Designing a minibinder against the sugar 3,4-ketoisomerase QdtA

A protein surface built mostly of β-strands poses a twofold chemical problem. An exposed strand edge offers backbone groups that need hydrogen-bond partners, while the neighbouring face mixes nonpolar side chains with charged ones that are costly to take out of water. The site considered here was of this kind, on the sugar 3,4-ketoisomerase QdtA cupin domain-containing protein from an Actinomycetes bacterium. Nothing was tested at the bench, so every structure and every change in binding is a model's prediction.

Target sequence: MKPTQVVVMIDDDAARGRLVATELTTMPFPVKRLFFVSAPGHPVTRGGHVTTCEELVCLISGSALIRTSVMHEHVVQTTEHLLSRAGDSCVLSEGTFIEYELQTPTSEILVFASDTYQPLRSERIPSDD

Starting 63-residue binder: MTKDIKASPELAKKIAELFERNKRRQKESRKNGGKDLEKANEKAKKEFKALLAEAQEEQRKAR

Predicted complex (target, then binder):
């Protein structure tokens, strides 16, 4: 399966660094939250959870394999999305079981989500993240 | 690459229940969140993979 069409532009210049940009109106859903996931100096697999909203996963650097599983009636559809070029993306619906494999020591993804994770403004600021 | 795995009604129910429990956990508060949630996610991953393997084995035997 091919990654979702590029929505996030990445301009990477050895002399001037990297620019990551998106026009939020081009996202396939209204974005309420974003977060980065970065490898800690070696490859790592993370995730193992079911999404609670729509998400767009975009490769910022390195390489990532995003494994998704969805259930429709009695069929589990499992898909592997290889994100190998900066800007490669895939879109996940709510209810998707996701794992993400950050394949190099410096791999990084940026995730856009259609709902907040927790209401940080009301009562919770994560103290031990 | 996409794979379709057909599950018996019983296994499909177990997988659906696992997905619903895990989704509910992601939505709930995490006062001790990162560590406890990450451990729960690892358990869910193992449980899901076991259910998938069982479904694949049933599919193989039912040919």
């Amino acid at each position: 399966m091919k990654p979702t069409q590029v929505v996030v532009m990445i301009d990477d210049d050895a002399a001037r660094g990297r620019l990551v940009a998106t026009e939020l109106t081009t996202m396939p859903f209204p974005v309420k939250r974003l977060f980065f996931v970065s490898a800690p100096g070696h490859p790592v697999t993370r995730g193992g959870h079911v999404t609670t909203c729509e998400e767009l996963v975009c490769l910022i650097s390195g390489s990532a394999l995003i494994r998704t599983s969805v259930m429709h009636e009695h069929v589990v559809q499992t898909t592997e999305h290889l994100l190998s070029r900066a800007g490669d993306s895939c879109v996940l619906s709510e209810g998707t079981f996701i794992e993400y494999e950050l394949q190099t020591p410096t791999s990084e993804i940026l995730v856009f989500a259609s709902d907040t994770y927790q209401p940080l403004r009301s009562e919770r600021i994560p103290s031990d993240d | 690459m996409t794979k379709d795995i057909k599950a018996s009604p019983e296994l499909a129910k177990k997988i659906a229940e696992l997905f619903e429990r895990n989704k509910r956990r992601q939505k709930e508060s995490r006062k001790n969140g990162g560590k406890d949630l990450e451990k729960a996610n690892e358990k869910a991953k193992k449980e899901f993979k076991a259910l998938l393997a069982e479904a694949q084995e049933e599919q193989r035997k039912a040919r």

The binder laid its N-terminal strand alongside target residues 74 to 80, and two helices covered the adjoining face around the target's V50, F97 and E99. Each trial introduced mutations into the best design so far, called the parent, and was compared with it.

Trial 1 combined A12K in the first helix, L37P in the loop between the helices and K49R in the second helix, and scored below the parent. K12 kept alanine's contact with the target's H74 and also reached M71 and the backbone of E73, but the binder's P9 lost touch with H74. P37 gave up a faint contact with the target's Y117. R49 preserved the salt bridge to the target's E99 while bringing its positive charge near R67, a repulsion that may have contributed.

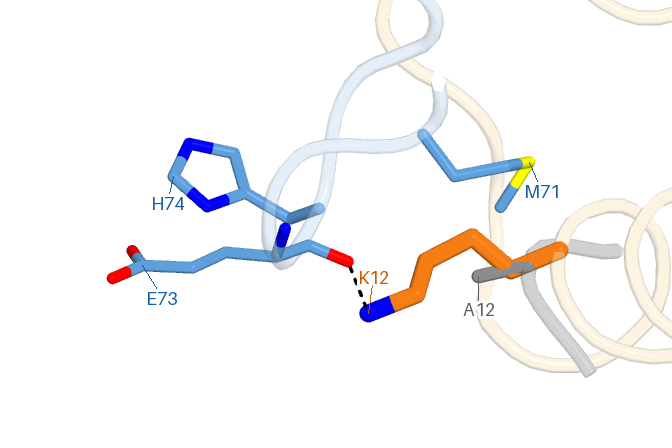
A12K beside the target's M71, E73 and H74, with the old side chain in gray, the new one in orange and target residues in blue. Throughout, dashed lines are the polar contacts of just the one model drawn; the text counts only contacts that most of the models share.

Trial 2 placed N22Y in the first helix and A44P in the second, and the modelled interaction got weaker. N22 had lain against the target's H49 and V50 and hydrogen-bonded to the V50 backbone. Tyrosine added contact with the target's F97 but lacked that bond. Proline, which has no amide hydrogen to donate, may also have disturbed its helix, and the binder's Q26 and N41 lost their contacts with the target's H49 and G48.

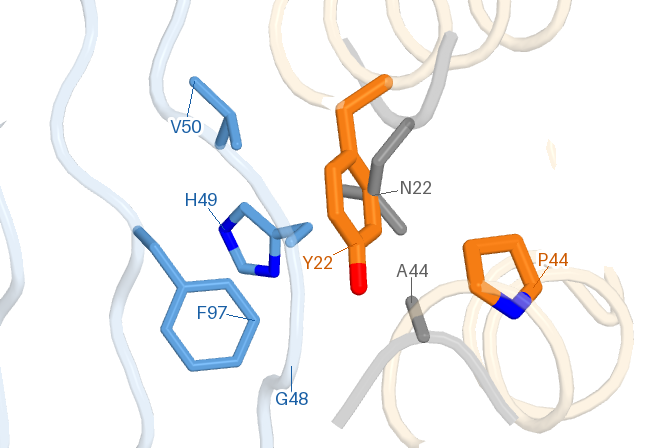
N22Y and A44P with the target's G48, H49, V50 and F97.

In trial 3, M1S at the start of the strand and E38R in the second helix brought a predicted gain. S1 made the same backbone hydrogen bond to the target's E80 as methionine had, and neither side chain at binder position 38 touched the target consistently, so the contacts did not explain the result. Both mutations were carried forward in the new parent.

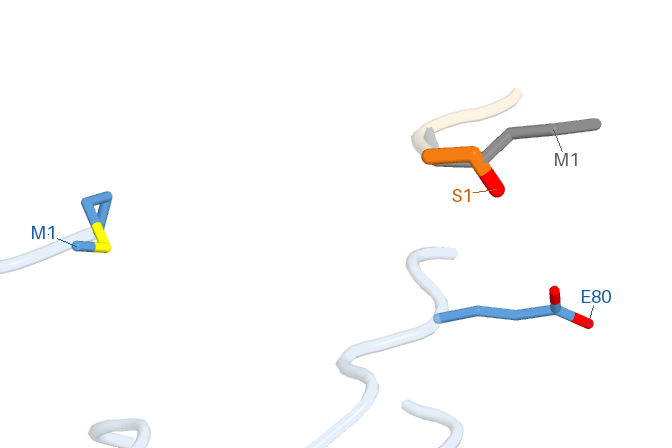
The binder's M1S with the target's own M1 and E80.

Trial 4, T2L with A16F, scored about level with the parent, which was retained. Leucine stayed against the target's Q77 but could not reproduce threonine's hydrogen bond to T79. F16, in the first helix, found no lasting contact, and the binder's K27 picked up a salt bridge with the target's E94. The T79 bond appeared dispensable in this combination.

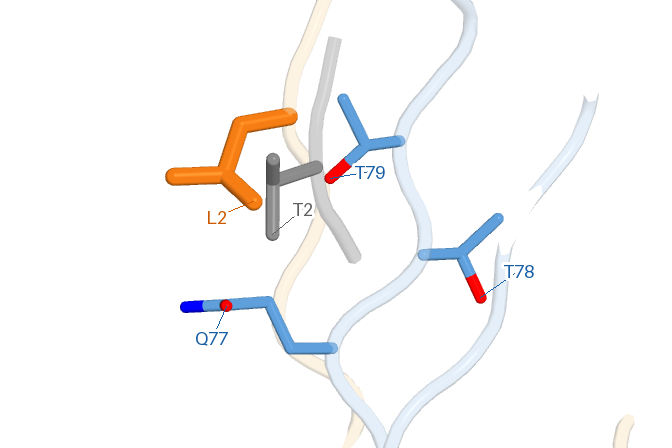
T2L beside the target's Q77, T78 and T79.

A large predicted loss followed K23S, R30I and N41H in trial 5. In the first helix, K23 had rested on the target's V50 and T52 and formed a salt bridge with E94, whereas serine reached only V50. I30 still touched the target's Y117 but lost arginine's backbone hydrogen bond to it. In the second helix, H41 spread from the target's G48 onto G47 and H49, while the binder's K45 and K49 both lost their salt bridges to E99. The forfeited charge pairs probably outweighed the added contact.

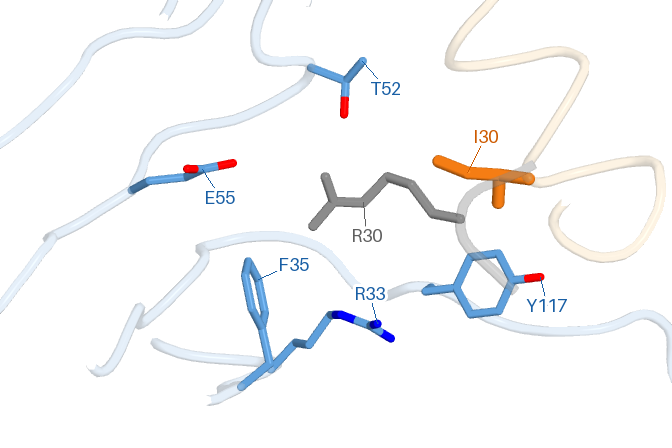
R30I among the target's R33, F35, T52, E55 and Y117.

Trial 6 changed the first helix with K23N, K27L and R30Q, and scored far below the parent. N23 hydrogen-bonded to the backbone of the target's T51 but had no charge to pair with E94. L27 kept the contact with the target's T52 and added P119, while Q30 left Y117 and only grazed T52 and Q118. New neutral contacts apparently did not make up for what the long basic side chains had supplied.

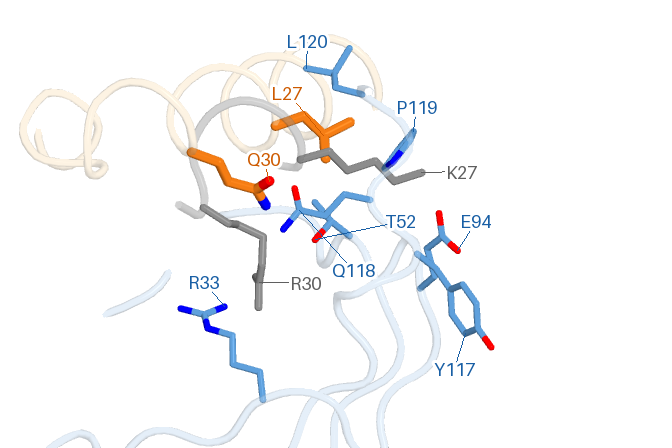
R30Q and K27L with the target's R33, T52, E94, Y117, Q118, P119 and L120.

With K3R, F19W and K49Y in trial 7, the modelled interaction got stronger. R3 kept the strand's backbone hydrogen bond to the target's T78. In the first helix, F19 had covered the target's V50, S69 and F97, and the larger indole of tryptophan extended this to V70 and M71, although the binder's I15 lost contact with V76. Y49 replaced the salt bridge to the target's E99 with a hydrogen bond and lay against that side chain. Fuller coverage of the largely nonpolar patch was a plausible cause, but no mutation was tested alone. All three passed into the new parent.

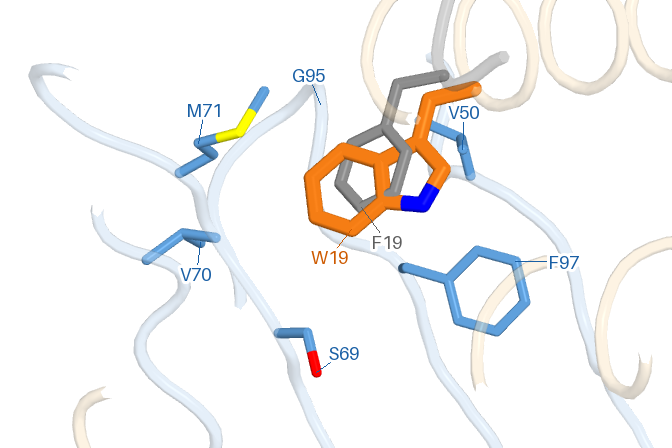
F19W with the target's V50, S69, V70, M71, G95 and F97.

Trial 8 introduced R3L, K23L and L52W, and the predicted loss was large. The model could not place this variant reliably, so its contacts were unknown. In the parent, R3 had paired with the target's T78, K23 with E94, and L52, in the second helix, had leaned on V76. Leucine at position 23 could not form a salt bridge, and tryptophan may have been too bulky at position 52.

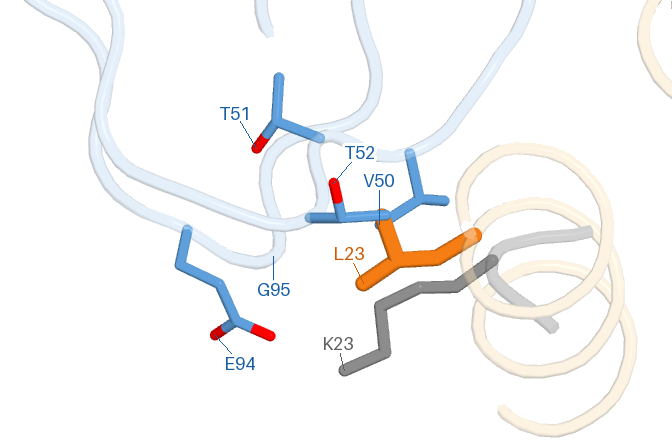
K23L, with the variant laid onto the parent's pose, near the target's V50, T51, T52, E94 and G95.

R3F, I5Q and K45W, in trial 9, scored far below the parent. Again no trustworthy binding arrangement emerged. The parent's R3 and I5 had bonded through their backbones to the target's T78 and V76, and K45 had paired with E99. Tryptophan removed that charge, and glutamine is less inclined than isoleucine to form a strand, but these remained only possible causes.

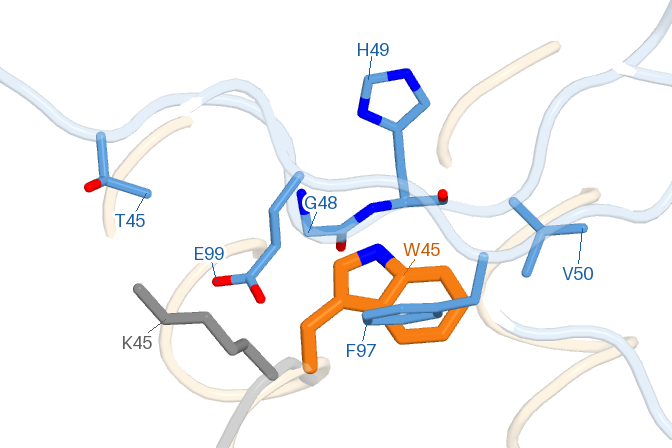
K45W, with the variant superimposed on the parent's pose, near the target's T45, G48, H49, V50, F97 and E99.

Trial 10 paired K23M with A44H, and the modelled interaction became much weaker. Methionine resembles lysine in length and touched the target's V50, E94 and G95, but made no salt bridge. H44 met the target's F97 more fully than alanine had, while the binder's W19 lost V70 and M71 and hydrogen-bonded to the G95 backbone. The result suggested that shape alone was insufficient at position 23, though the altered seating of W19 could also have mattered.

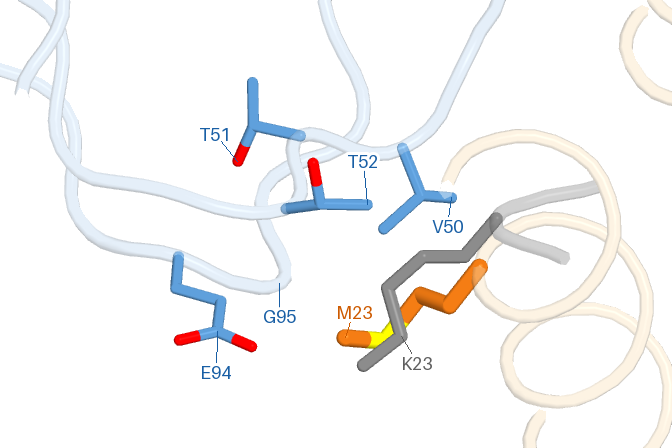
K23M with the target's V50, T51, T52, E94 and G95.

In trial 11, T2D and N41D gave a large predicted loss. D2 touched the target's T79 without hydrogen-bonding to it and left Q77, to which the binder's D4 also lost its hydrogen bond. D41 kept the contact with the target's G48 and gained a hydrogen bond to H49. Since the T79 bond had been lost without evident cost in trial 4, a likelier explanation was the wider loosening of the strand, or the added negative charge near a site bearing several carboxylates.

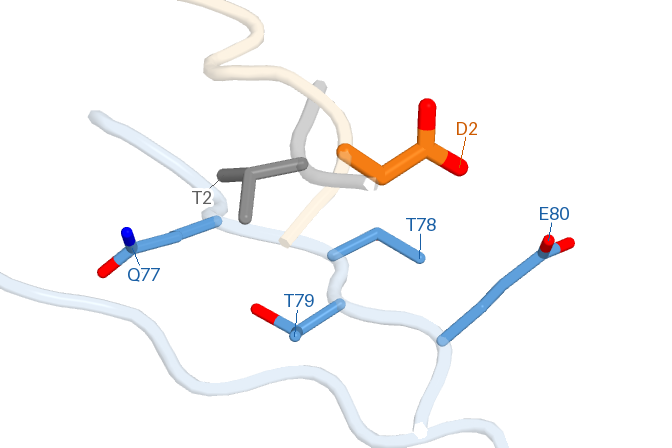
T2D beside the target's Q77, T78, T79 and E80.

The variant in trial 12 carried S1N and N22F and scored far below the parent. N1 retained the backbone bond to the target's E80. F22 still lay against the target's H49 and V50 but, like tyrosine earlier, lacked the hydrogen bond to the V50 backbone, and the binder's W19 lost M71. Both aromatic replacements were consistent with a preference for a small polar side chain at position 22.

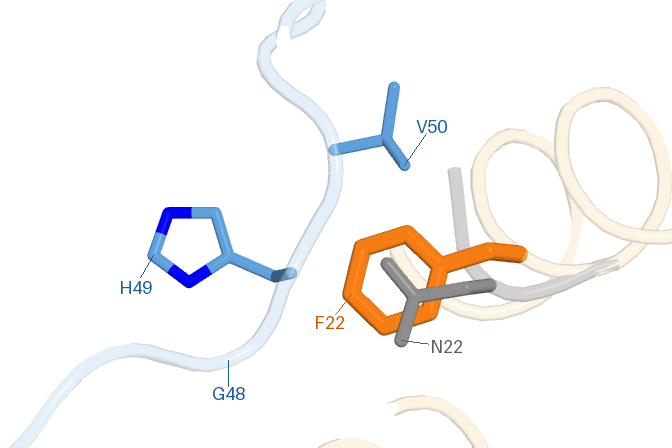
N22F with the target's G48, H49 and V50.

Trial 13 shortened two nonpolar side chains with I15V and L52V, and the modelled interaction weakened greatly. No dependable placement was obtained. In the parent, I15 had touched the target's M71 and L52 its V76. Valine has less reach than either and is less suited to a helix, so it may have left gaps at the interface or within the binder.

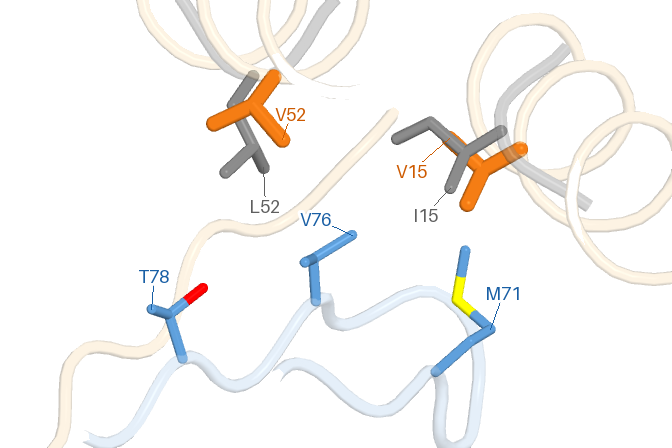
I15V and L52V with the target's M71, V76 and T78.

T2I and K45A produced a large predicted loss in trial 14. I2 touched the target's Q77 and T79 without a hydrogen bond. A45 lay near the target's F97 and E99 but could not form the salt bridge. Because the similar leucine had been tolerated at position 2, the missing lysine was the likelier cause, though this was not isolated.

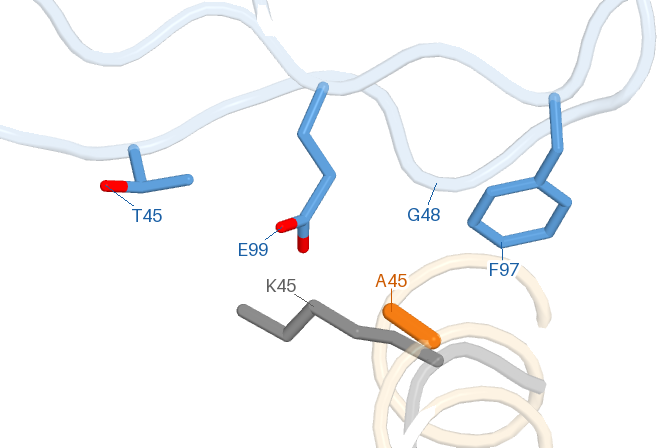
K45A with the target's T45, G48, F97 and E99.

Trial 15 combined I5V with K31E and left the modelled interaction essentially unchanged, so the parent stayed. Valine, β-branched like isoleucine and well suited to a strand, preserved the backbone bond to the target's V76. K31, in the first helix, had only brushed the target's Q118 and L120, which probably explained why reversing its charge mattered so little.

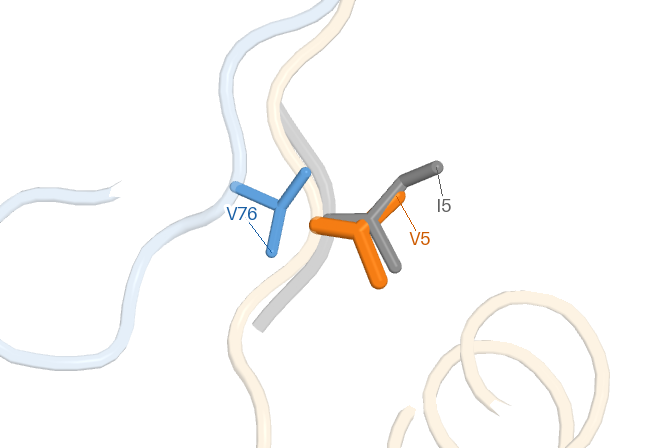
I5V beside the target's V76.

Trial 16, with S1L, P9N and G34L, scored far below the parent. L1 kept the backbone bond to the target's E80, N9 added a hydrogen bond to H74, and L34 skimmed Y117 as glycine had. These contacts did not account for the loss. Proline at the start of the first helix and glycine in the loop may have helped to shape the binder itself.

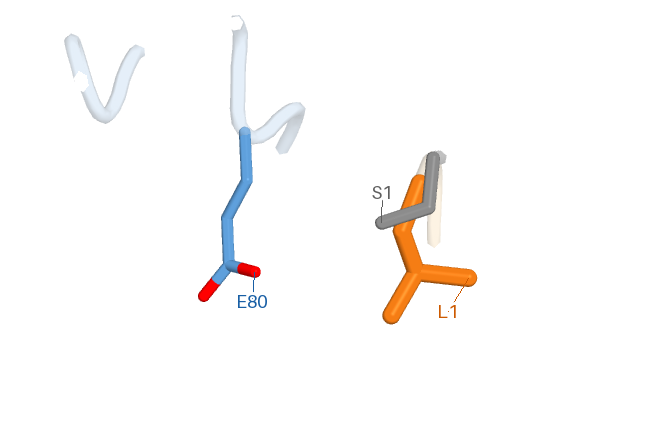
S1L beside the target's E80.

The best design overall was that of trial 7, which carried M1S, K3R, F19W, E38R and K49Y. It scored far above the starting binder, and its interface was predicted with confidence.

Final binder sequence: STRDIKASPELAKKIAELWERNKRRQKESRKNGGKDLRKANEKAKKEFYALLAEAQEEQRKAR

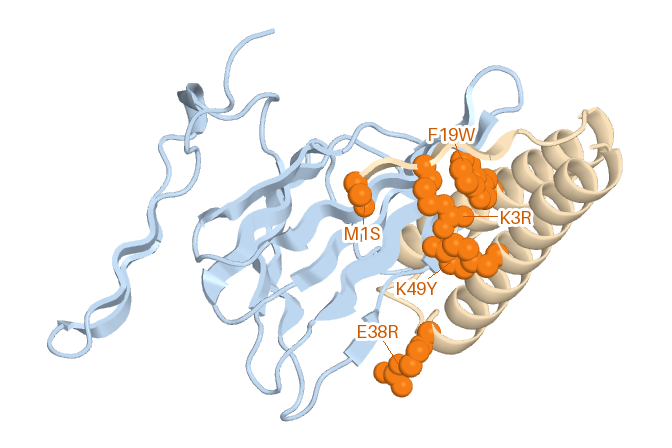
The final complex, with the target in pale blue, the binder in pale orange and the side chains that differ from the start as orange spheres.

Because mutations were always made together, the preferences of individual positions remained inferences. The predictions favored a binder strand paired with the target's H74, V76, T78 and E80, with serine at position 1 and isoleucine or valine at position 5. At the centre they favored a large aromatic side chain, W19, over the target's V50, M71 and F97, flanked by the binder's nonpolar I15, F48 and L52. Around this core they favored K23 opposite the target's E94, K45 and Y49 at its E99, and N22 bonded to its V50 backbone. The binder's R30, which in the final model reached the target's T52, D115, T116 and Y117, also seemed worth keeping.

The predictions argued against neutral replacements for the binder's K23, R30 and K45, aromatic rings at position 22, added aspartates at positions 2 and 41, and resizing I15 or L52. The loss of P9 and G34 also warranted caution. Extra contact generally did not pay in the model when it came at the expense of a salt bridge to the target's E94 or a hydrogen bond to its backbone.